Target, the Rieske iron-sulfur subunit of the Actinophytocola cytochrome bc1 complex: MESQQVTVTADGEIVTGDAPADTTTPDTTQPAPPETTEEVPAGLASTADIPVGGGTVFADQEVVITQPTEGEFRAFSAVCTHQGCLVGNVQAGTINCDCHGSKFAVADGSVTAGPASSPLPERAVRVTGDQISLTG

Starting design, a 79-residue minibinder: GHHHLLRAIIRAIKRAIKRIIYKINVAINKPIYNIAKQITKGMPEKEAEKVYEIENKITEPIGNIVKALIKAIDAIPNQ

Here is the predicted structure of the unmutated complex.
């Protein structure tokens, strides 16, 4: 019998199989196998919630998070600099305020259409794994 | 501890009140802007700008009140 074969799973993981040497009872009374219950504190959002080339408005936090290029995340105040409306959406590469038609760039919050005349203030973000949180 | 729960409740109340204020601000301004867009269809750009300037003057006091209310709510201590 040849036992030197390496099996590659459909996942692409390489498995070197030792045949089970023993069938006797392993006493593995580790009192807590991980019951998967490390509730990682969630960030504000998952990176998957932020479209590449776009962004997502988080009204409760008064922030819009953008992903101008894949893997690059930015955050800006969602409070329109014209008259204090929350921006309504991010579409077609701009952060859009529905109150008076102001638009801001996803890359840096700069005004691309008035009547707003000041950029959205930038907020600091941290990305840890797939979680985004505000740091400033 | 109990103080962490109380702080979380206060933050939630502040967020809920601000959410209502922001929703009202949008609900007032968005229809006025849509009316201004309708009125200005086909206008020369300079004439349309005058309509939008009037719109801005009508809505500016509301925006000032909203900004002041949000600032006051944010000043309430919550840690």
């Amino acid at each position: 019998m040849e036992s030197q074969q390496v099996t590659v799973t459909a996942d692409g993981e390489i498995v070197t199989g030792d045949a089970p040497a023993d069938t006797t009872t392993p006493d593995t009374t580790q009192p807590a196998p991980p019951e998967t219950t490390e509730e990682v504190p969630a960030g504000l959002a998952s990176t998957a919630d932020i479209p590449v080339g776009g962004g997502t408005v988080f009204a409760d936090q008064e922030v819009v998070i953008t992903q101008p290029t894949e893997g690059e995340f930015r955050a800006f105040s969602a409070v329109c600099t014209h008259q204090g409306c929350l921006v309504g959406n991010v579409q077609a590469g701009t952060i859009n305020c529905d109150c008076h038609g102001s638009k801001f760039a996803v890359a840096d919050g700069s005004v691309t259409a008035g009547p707003a005349s000041s950029p959205l203030p930038e907020r600091a973000v941290r990305v840890t794994g797939d979680q985004i949180s505000l740091t400033g | 501890g109990h103080h962490h729960l109380l702080r979380a409740i206060i933050r939630a109340i502040k967020r809920a009140i601000k959410r209502i204020i922001y929703k009202i601000n949008v609900a007032i301004n968005k229809p006025i802007y849509n009316i201004a867009k309708q009125i200005t269809k086909g206008m020369p750009e300079k004439e349309a700008e005058k309509v939008y300037e009037i719109e801005n003057k009508i809505t500016e006091p509301i925006g000032n009140i909203v900004k002041a209310l949000i600032k006051a709510i944010d000043a309430i201590p919550n840690q």

The site comprised the target's acidic D60 and E62, a loop running from V79 to L86, and a second loop containing D98, C99 and H100. Helix 1 of the binder lay across these regions, while helix 2 reached H82, Q83 and H100. All structures were generated by a model, and all effects on binding were predicted from them rather than measured. Mutated positions are always the binder's.

Y to K at position 22 was predicted to be harmful. On helix 1, Y22 had hydrogen-bonded to the target's E62 and packed against E62, V79 and L86, whereas the mutant could not be placed with confidence. Lysine could in principle pair with E62, but probably made a poor substitute for the ring over the nonpolar V79 and L86.

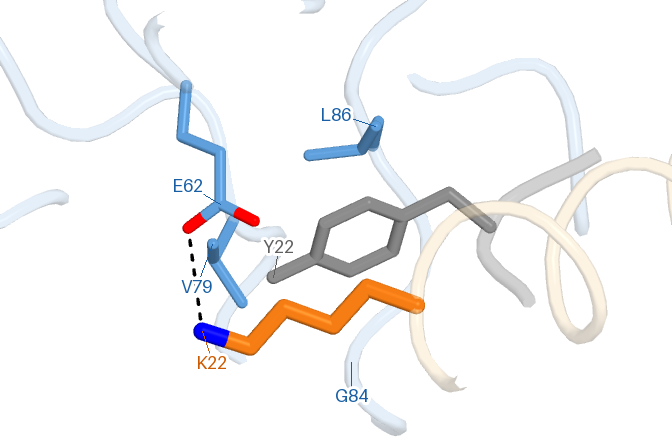
Y to K at position 22 near target E62, V79, G84 and L86, with the old side chain gray, the new one orange and target residues blue. Dashes in these pictures mark polar contacts in a single prediction; some don't hold up in repeat predictions, and the text doesn't count them.

The mutant with T to E at position 59 was predicted to bind far more weakly. From helix 2, T59 had hydrogen-bonded to the target's Q83 and H100. No reliable complex emerged with glutamate, which may have been too long or too charged for this spot.

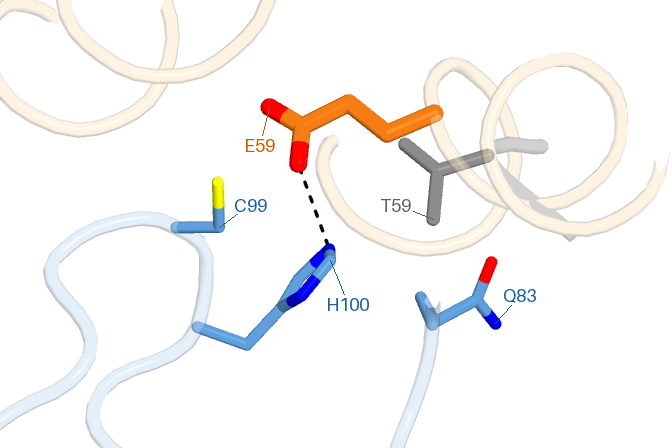
T to E at position 59, with target Q83, C99 and H100.

K to F at position 30 was computed to be strongly unfavorable. K30, on helix 1, had lain against the target's D98 and formed a salt bridge with it. The mutant's placement was uncertain, but a bulky aromatic ring plausibly fitted badly beside the exposed carboxylate.

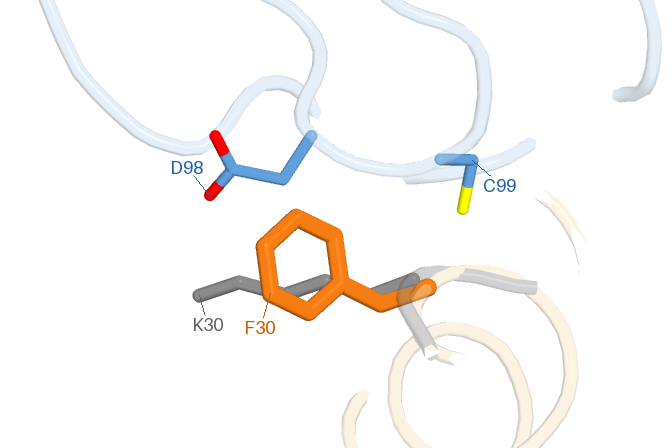
K to F at position 30, with target D98 and C99.

Combining R to K at position 19 with K to H at position 67 was expected to reduce affinity sharply. R19 had formed a salt bridge with the target's D60, and K67, on helix 2, had hydrogen-bonded to the H82 backbone and rested on Q83. Both replacements shortened the side chain's reach, but no dependable model resulted, and their effects could not be separated.

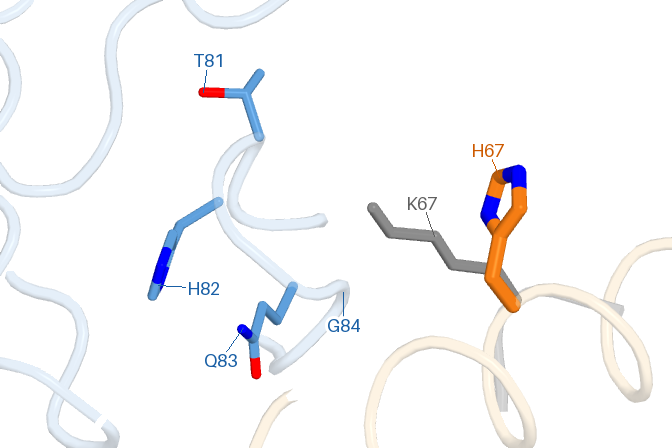
K to H at position 67, with target T81, H82, Q83 and G84.

With N to Q at position 29, the binder was predicted to bind more tightly, and this mutant became the current lead. Glutamine kept the packing on the target's C85, C99 and H100 and the hydrogen bond to H100, and added packing and a hydrogen bond with Q83. Its extra methylene apparently let the amide span both loops. Nearby, binder Y33 gained a hydrogen bond to the H100 backbone and left G101, while T59 lost its bond to H100.

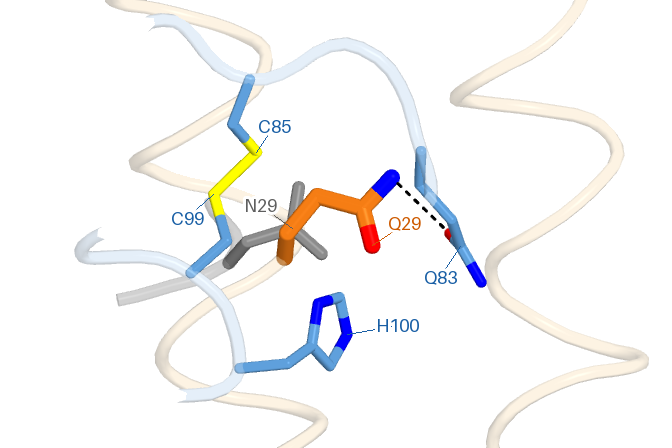
N to Q at position 29, with target Q83, C85, C99 and H100.

K to N at position 67 was far inferior by the score. In the current lead, K67 lay against the target's Q83 and G84, but the mutant had no well-defined binding position. Asparagine probably lacked the length and positive charge to engage that loop and its backbone carbonyls.

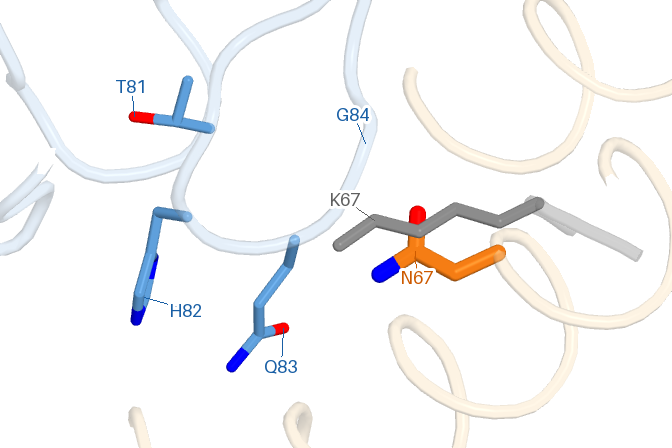
K to N at position 67, with target T81, H82, Q83 and G84.

V to M at position 26 was expected to enhance affinity and was carried forward. Both residues packed from helix 1 on the target's C85 and C99, so a change of partners did not explain the gain. The longer, flexible methionine may have fitted the cysteines more closely. Elsewhere, binder K18 gained packing on E62, and T59 lost its hydrogen bond to Q83. With both of its original bonds now gone in improved designs, T59 seemed not to be needed as a hydrogen-bonding partner.

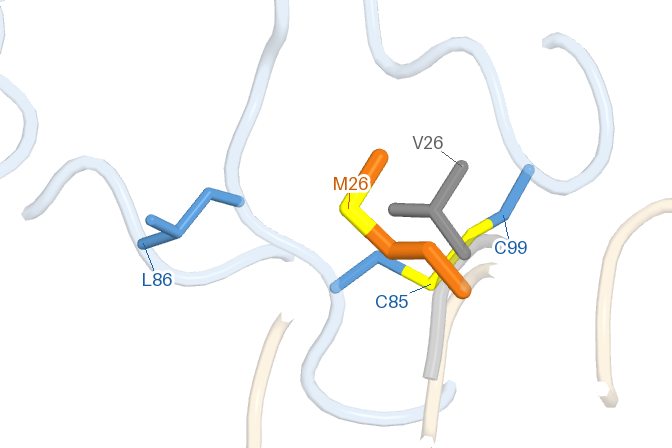
V to M at position 26, with target C85, L86 and C99.

N to Y at position 25, together with Y to Q at position 33, was predicted to be very harmful. N25 had hydrogen-bonded to the backbone of the target's Q83, and Y33 had packed on H100 and bonded to its backbone. The mutant could not be positioned reliably, leaving it unclear whether added bulk at one site or the lost ring at the other mattered more.

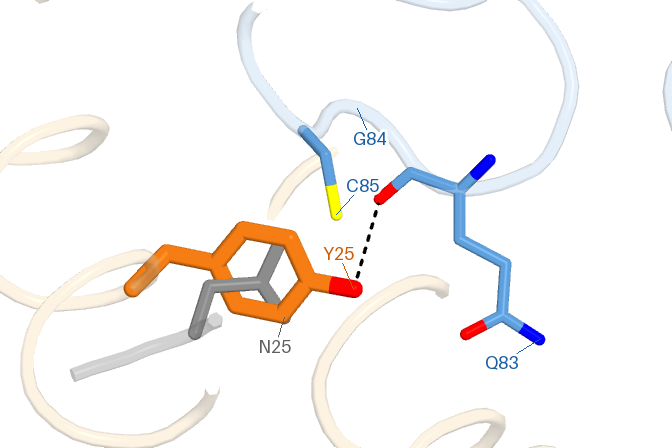
N to Y at position 25, with target Q83, G84 and C85.

A mutant carrying K to R at position 30 and N to V at position 56 was inferior by the score. Arginine kept the packing on the target's D98 and C99 and restored a salt bridge to D98 that the current lead lacked, and binder M26 also reached L86. On helix 2, however, valine gave up the hydrogen bonds of N56 to H82 and Q83 and made no lasting contact. That loss was the likelier cause, although neither mutation was tested alone.

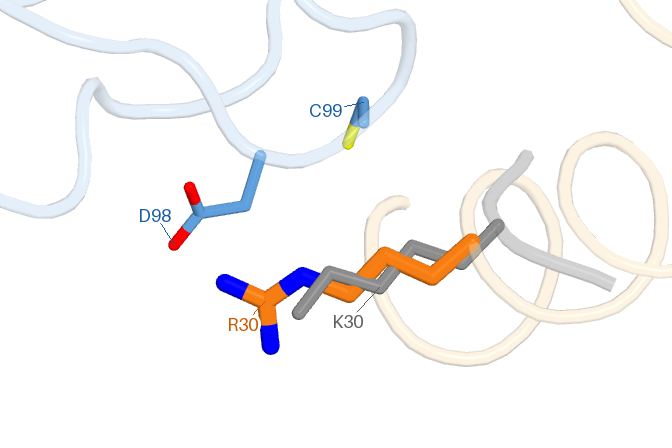
K to R at position 30, with target D98 and C99.

Q to T at position 29 was computed to be highly unfavorable. Q29 had packed on the target's Q83, C85, C99 and H100 and hydrogen-bonded to H100, while threonine yielded no trustworthy complex. The short, branched side chain presumably could not reach across the loops as an amide could.

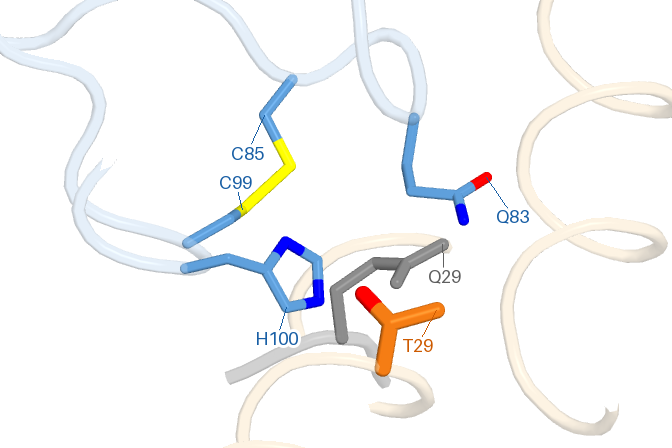
Q to T at position 29, laid onto the earlier design's pose, with target Q83, C85, C99 and H100.

R to N at position 15 plus E to H at position 55 was predicted to make the design bind much more weakly. R15, on helix 1, had packed on the target's D60, which asparagine only grazed. On helix 2, the hydrogen bond from E55 to the target's H100 gave way to simple packing, and binder N56 lost its bond to Q83. The interface thus thinned in separate regions, and either mutation could have contributed.

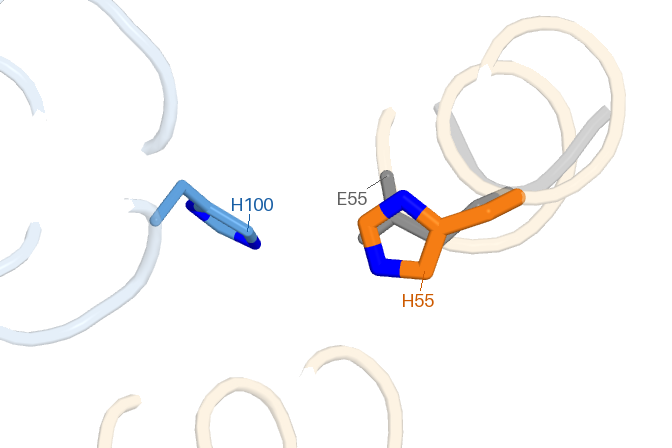
E to H at position 55, with target H100.

A to R at position 8 was predicted to be harmless, with essentially no change, and was not retained. Alanine had made no consistent contact, whereas arginine packed on the target's E38 and formed a salt bridge with it. E38 lay outside the main site, in a probably flexible stretch where an exposed ion pair might add little.

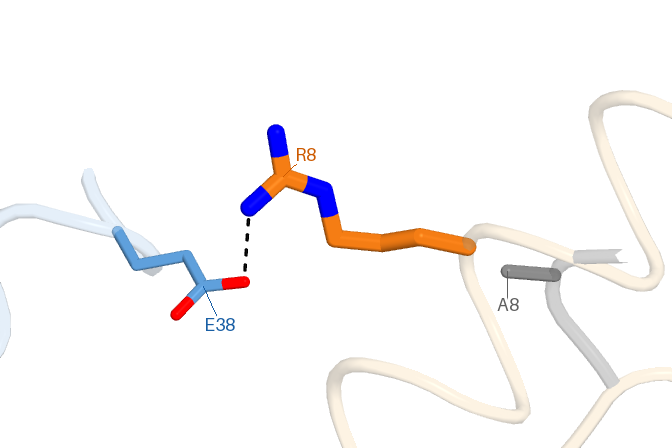
A to R at position 8, with target E38.

Pairing Q to N at position 29 with K to E at position 67 was expected to reduce affinity greatly, and gave no credible binding arrangement. Q29 had spanned both target loops, and K67 had hydrogen-bonded to the T81 and H82 backbone while packing on Q83 and G84. Asparagine at position 29 had supported a complex in the starting design, so suspicion fell mainly on glutamate, which cannot donate hydrogen bonds to backbone carbonyls.

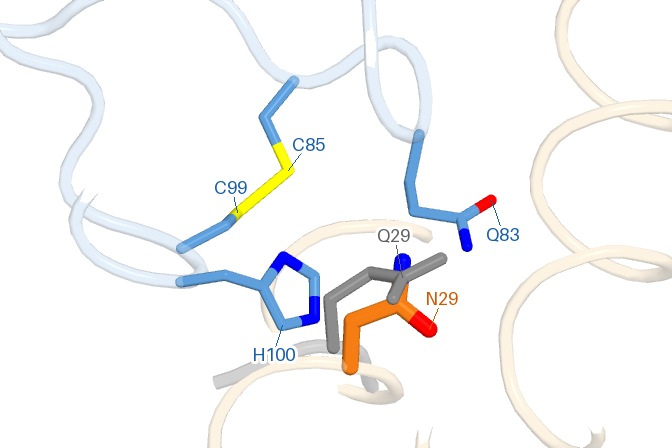
Q to N at position 29, laid onto the earlier design's pose, with target Q83, C85, C99 and H100.

Y to N at position 33 with N to D at position 56 was far superior by the score, and the pair entered the current lead. N33 packed on the target's C99 as well as H100, but lacked the tyrosine's backbone hydrogen bond. D56 kept the hydrogen bond to H82 but not to Q83, and binder E55 lost its bond to H100. These contacts did not account for so large a gain. A carboxylate may suit H82, or a smaller residue may sit better against H100, but neither mutation could be credited alone.

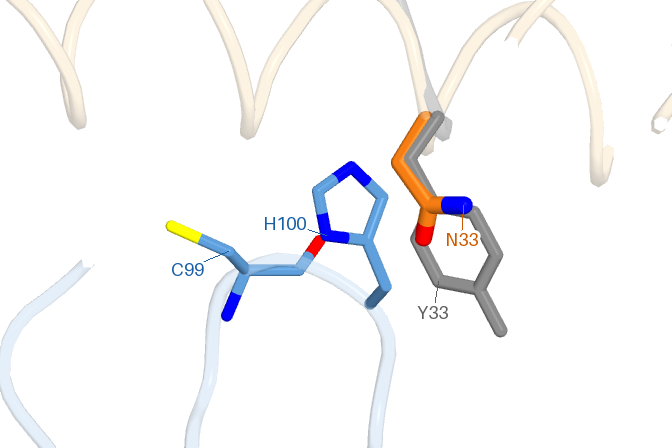
Y to N at position 33, with target C99 and H100.

K to P at position 30 was computed to be roughly neutral and was not kept. Proline retained packing on the target's C99 but not D98. In addition, binder Y22 lost contact with V79, N25 with the G84 backbone, and N33 with C99. Contact with D98 therefore appeared dispensable in this background, suggesting that the earlier phenylalanine had suffered more from its bulk than from the missing charge.

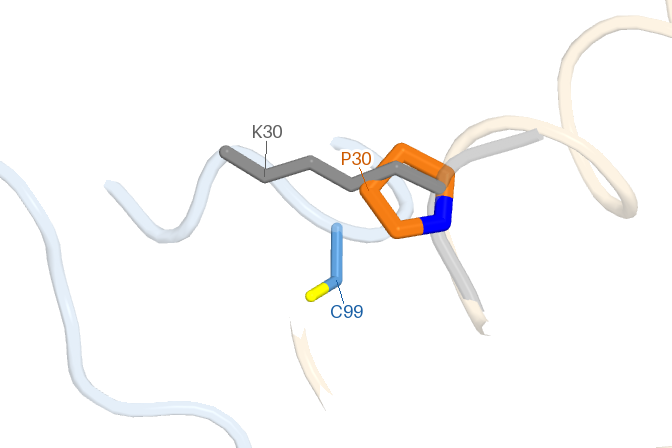
K to P at position 30, with the old binder laid onto the new pose and target C99 drawn.

The mutant with N to A at position 33 and E to V at position 55 was predicted to bind far more weakly. Alanine kept packing on the target's H100 but lost C99, valine lost the marginal contact of E55 with H100, and binder Q29 no longer hydrogen-bonded to H100. Removing polar groups around this histidine may have been costly, though the share of each mutation was unresolved.

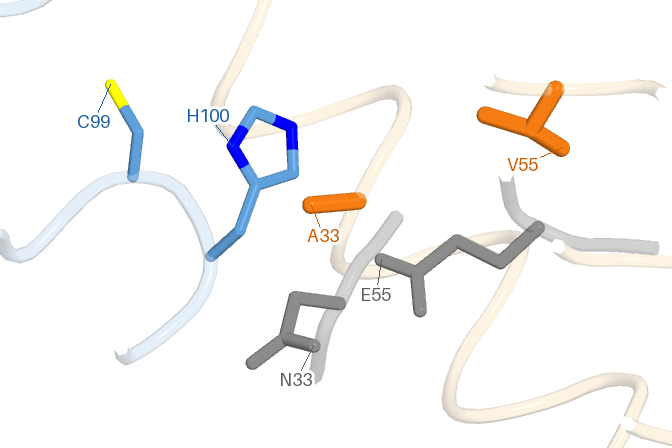
N to A at position 33 and E to V at position 55, with target C99 and H100.

N to Y at position 25 with M to P at position 26 was computed to be unfavorable. Tyrosine packed on the target's Q83, G84 and C85 and kept the backbone hydrogen bond to Q83, but not to G84. Proline touched C99 but no longer C85. Binder Q29 traded packing on Q83 for a hydrogen bond, Y22 left V79, and K67 lost its bond to the H82 backbone. Reduced coverage of the cysteines by position 26, or proline strain in the helix, may have outweighed the ring's new packing.

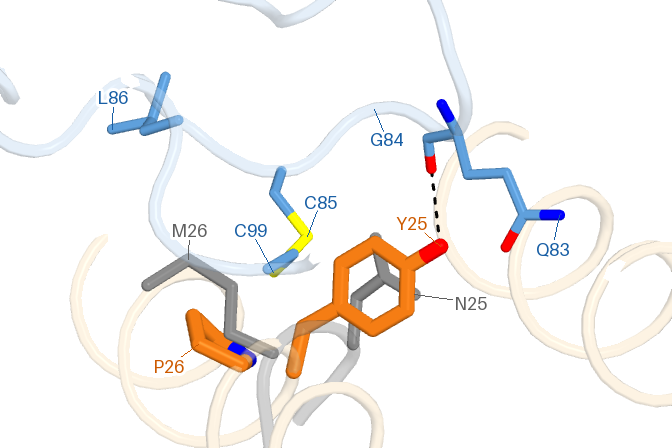
N to Y at position 25 and M to P at position 26, with target Q83, G84, C85, L86 and C99.

The best design overall carried V to M at position 26, N to Q at position 29, Y to N at position 33 and N to D at position 56. It was predicted to bind far more tightly than the starting design, with a confidently modelled interface, although binder D74 sat close to the like-charged target E62.

Final design: GHHHLLRAIIRAIKRAIKRIIYKINMAIQKPINNIAKQITKGMPEKEAEKVYEIEDKITEPIGNIVKALIKAIDAIPNQ

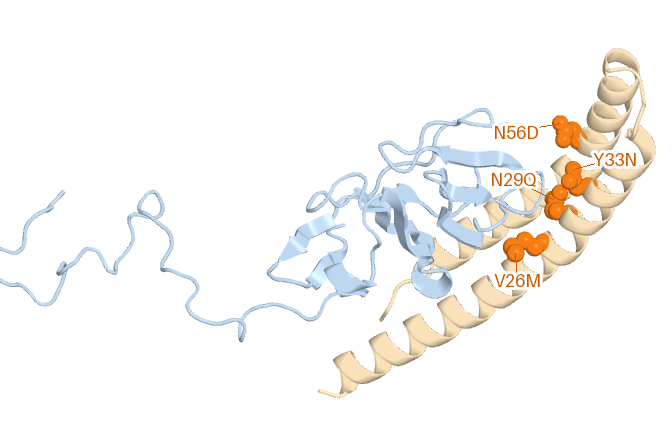
The whole final complex, with the target pale blue, the binder pale orange and side chains that differ from the start as orange spheres.

Overall, the predictions favored a binder that covered the target's C85 and C99 with a flexible nonpolar residue, M26, and spanned Q83 and H100 with a long amide, Q29. They also favored an aromatic Y22 over V79 and L86 and a long, basic K67 against the loop around H82. Small polar residues, N33 at H100 and D56 at H82, were favored as a pair. N25 bonded to the loop backbone and R15, K18 and R19 faced the acidic D60 and E62, though their individual value was not isolated.

The predictions argued against lysine at position 22, shorter side chains at positions 29 and 67, phenylalanine at position 30 and glutamate at position 59. Less certainly, they disfavored nonpolar replacements at positions 33, 55 and 56. Added salt bridges to E38 or D98 came with no predicted gain, and the computed improvements all arose from mutations facing the two cysteine- and histidine-bearing loops.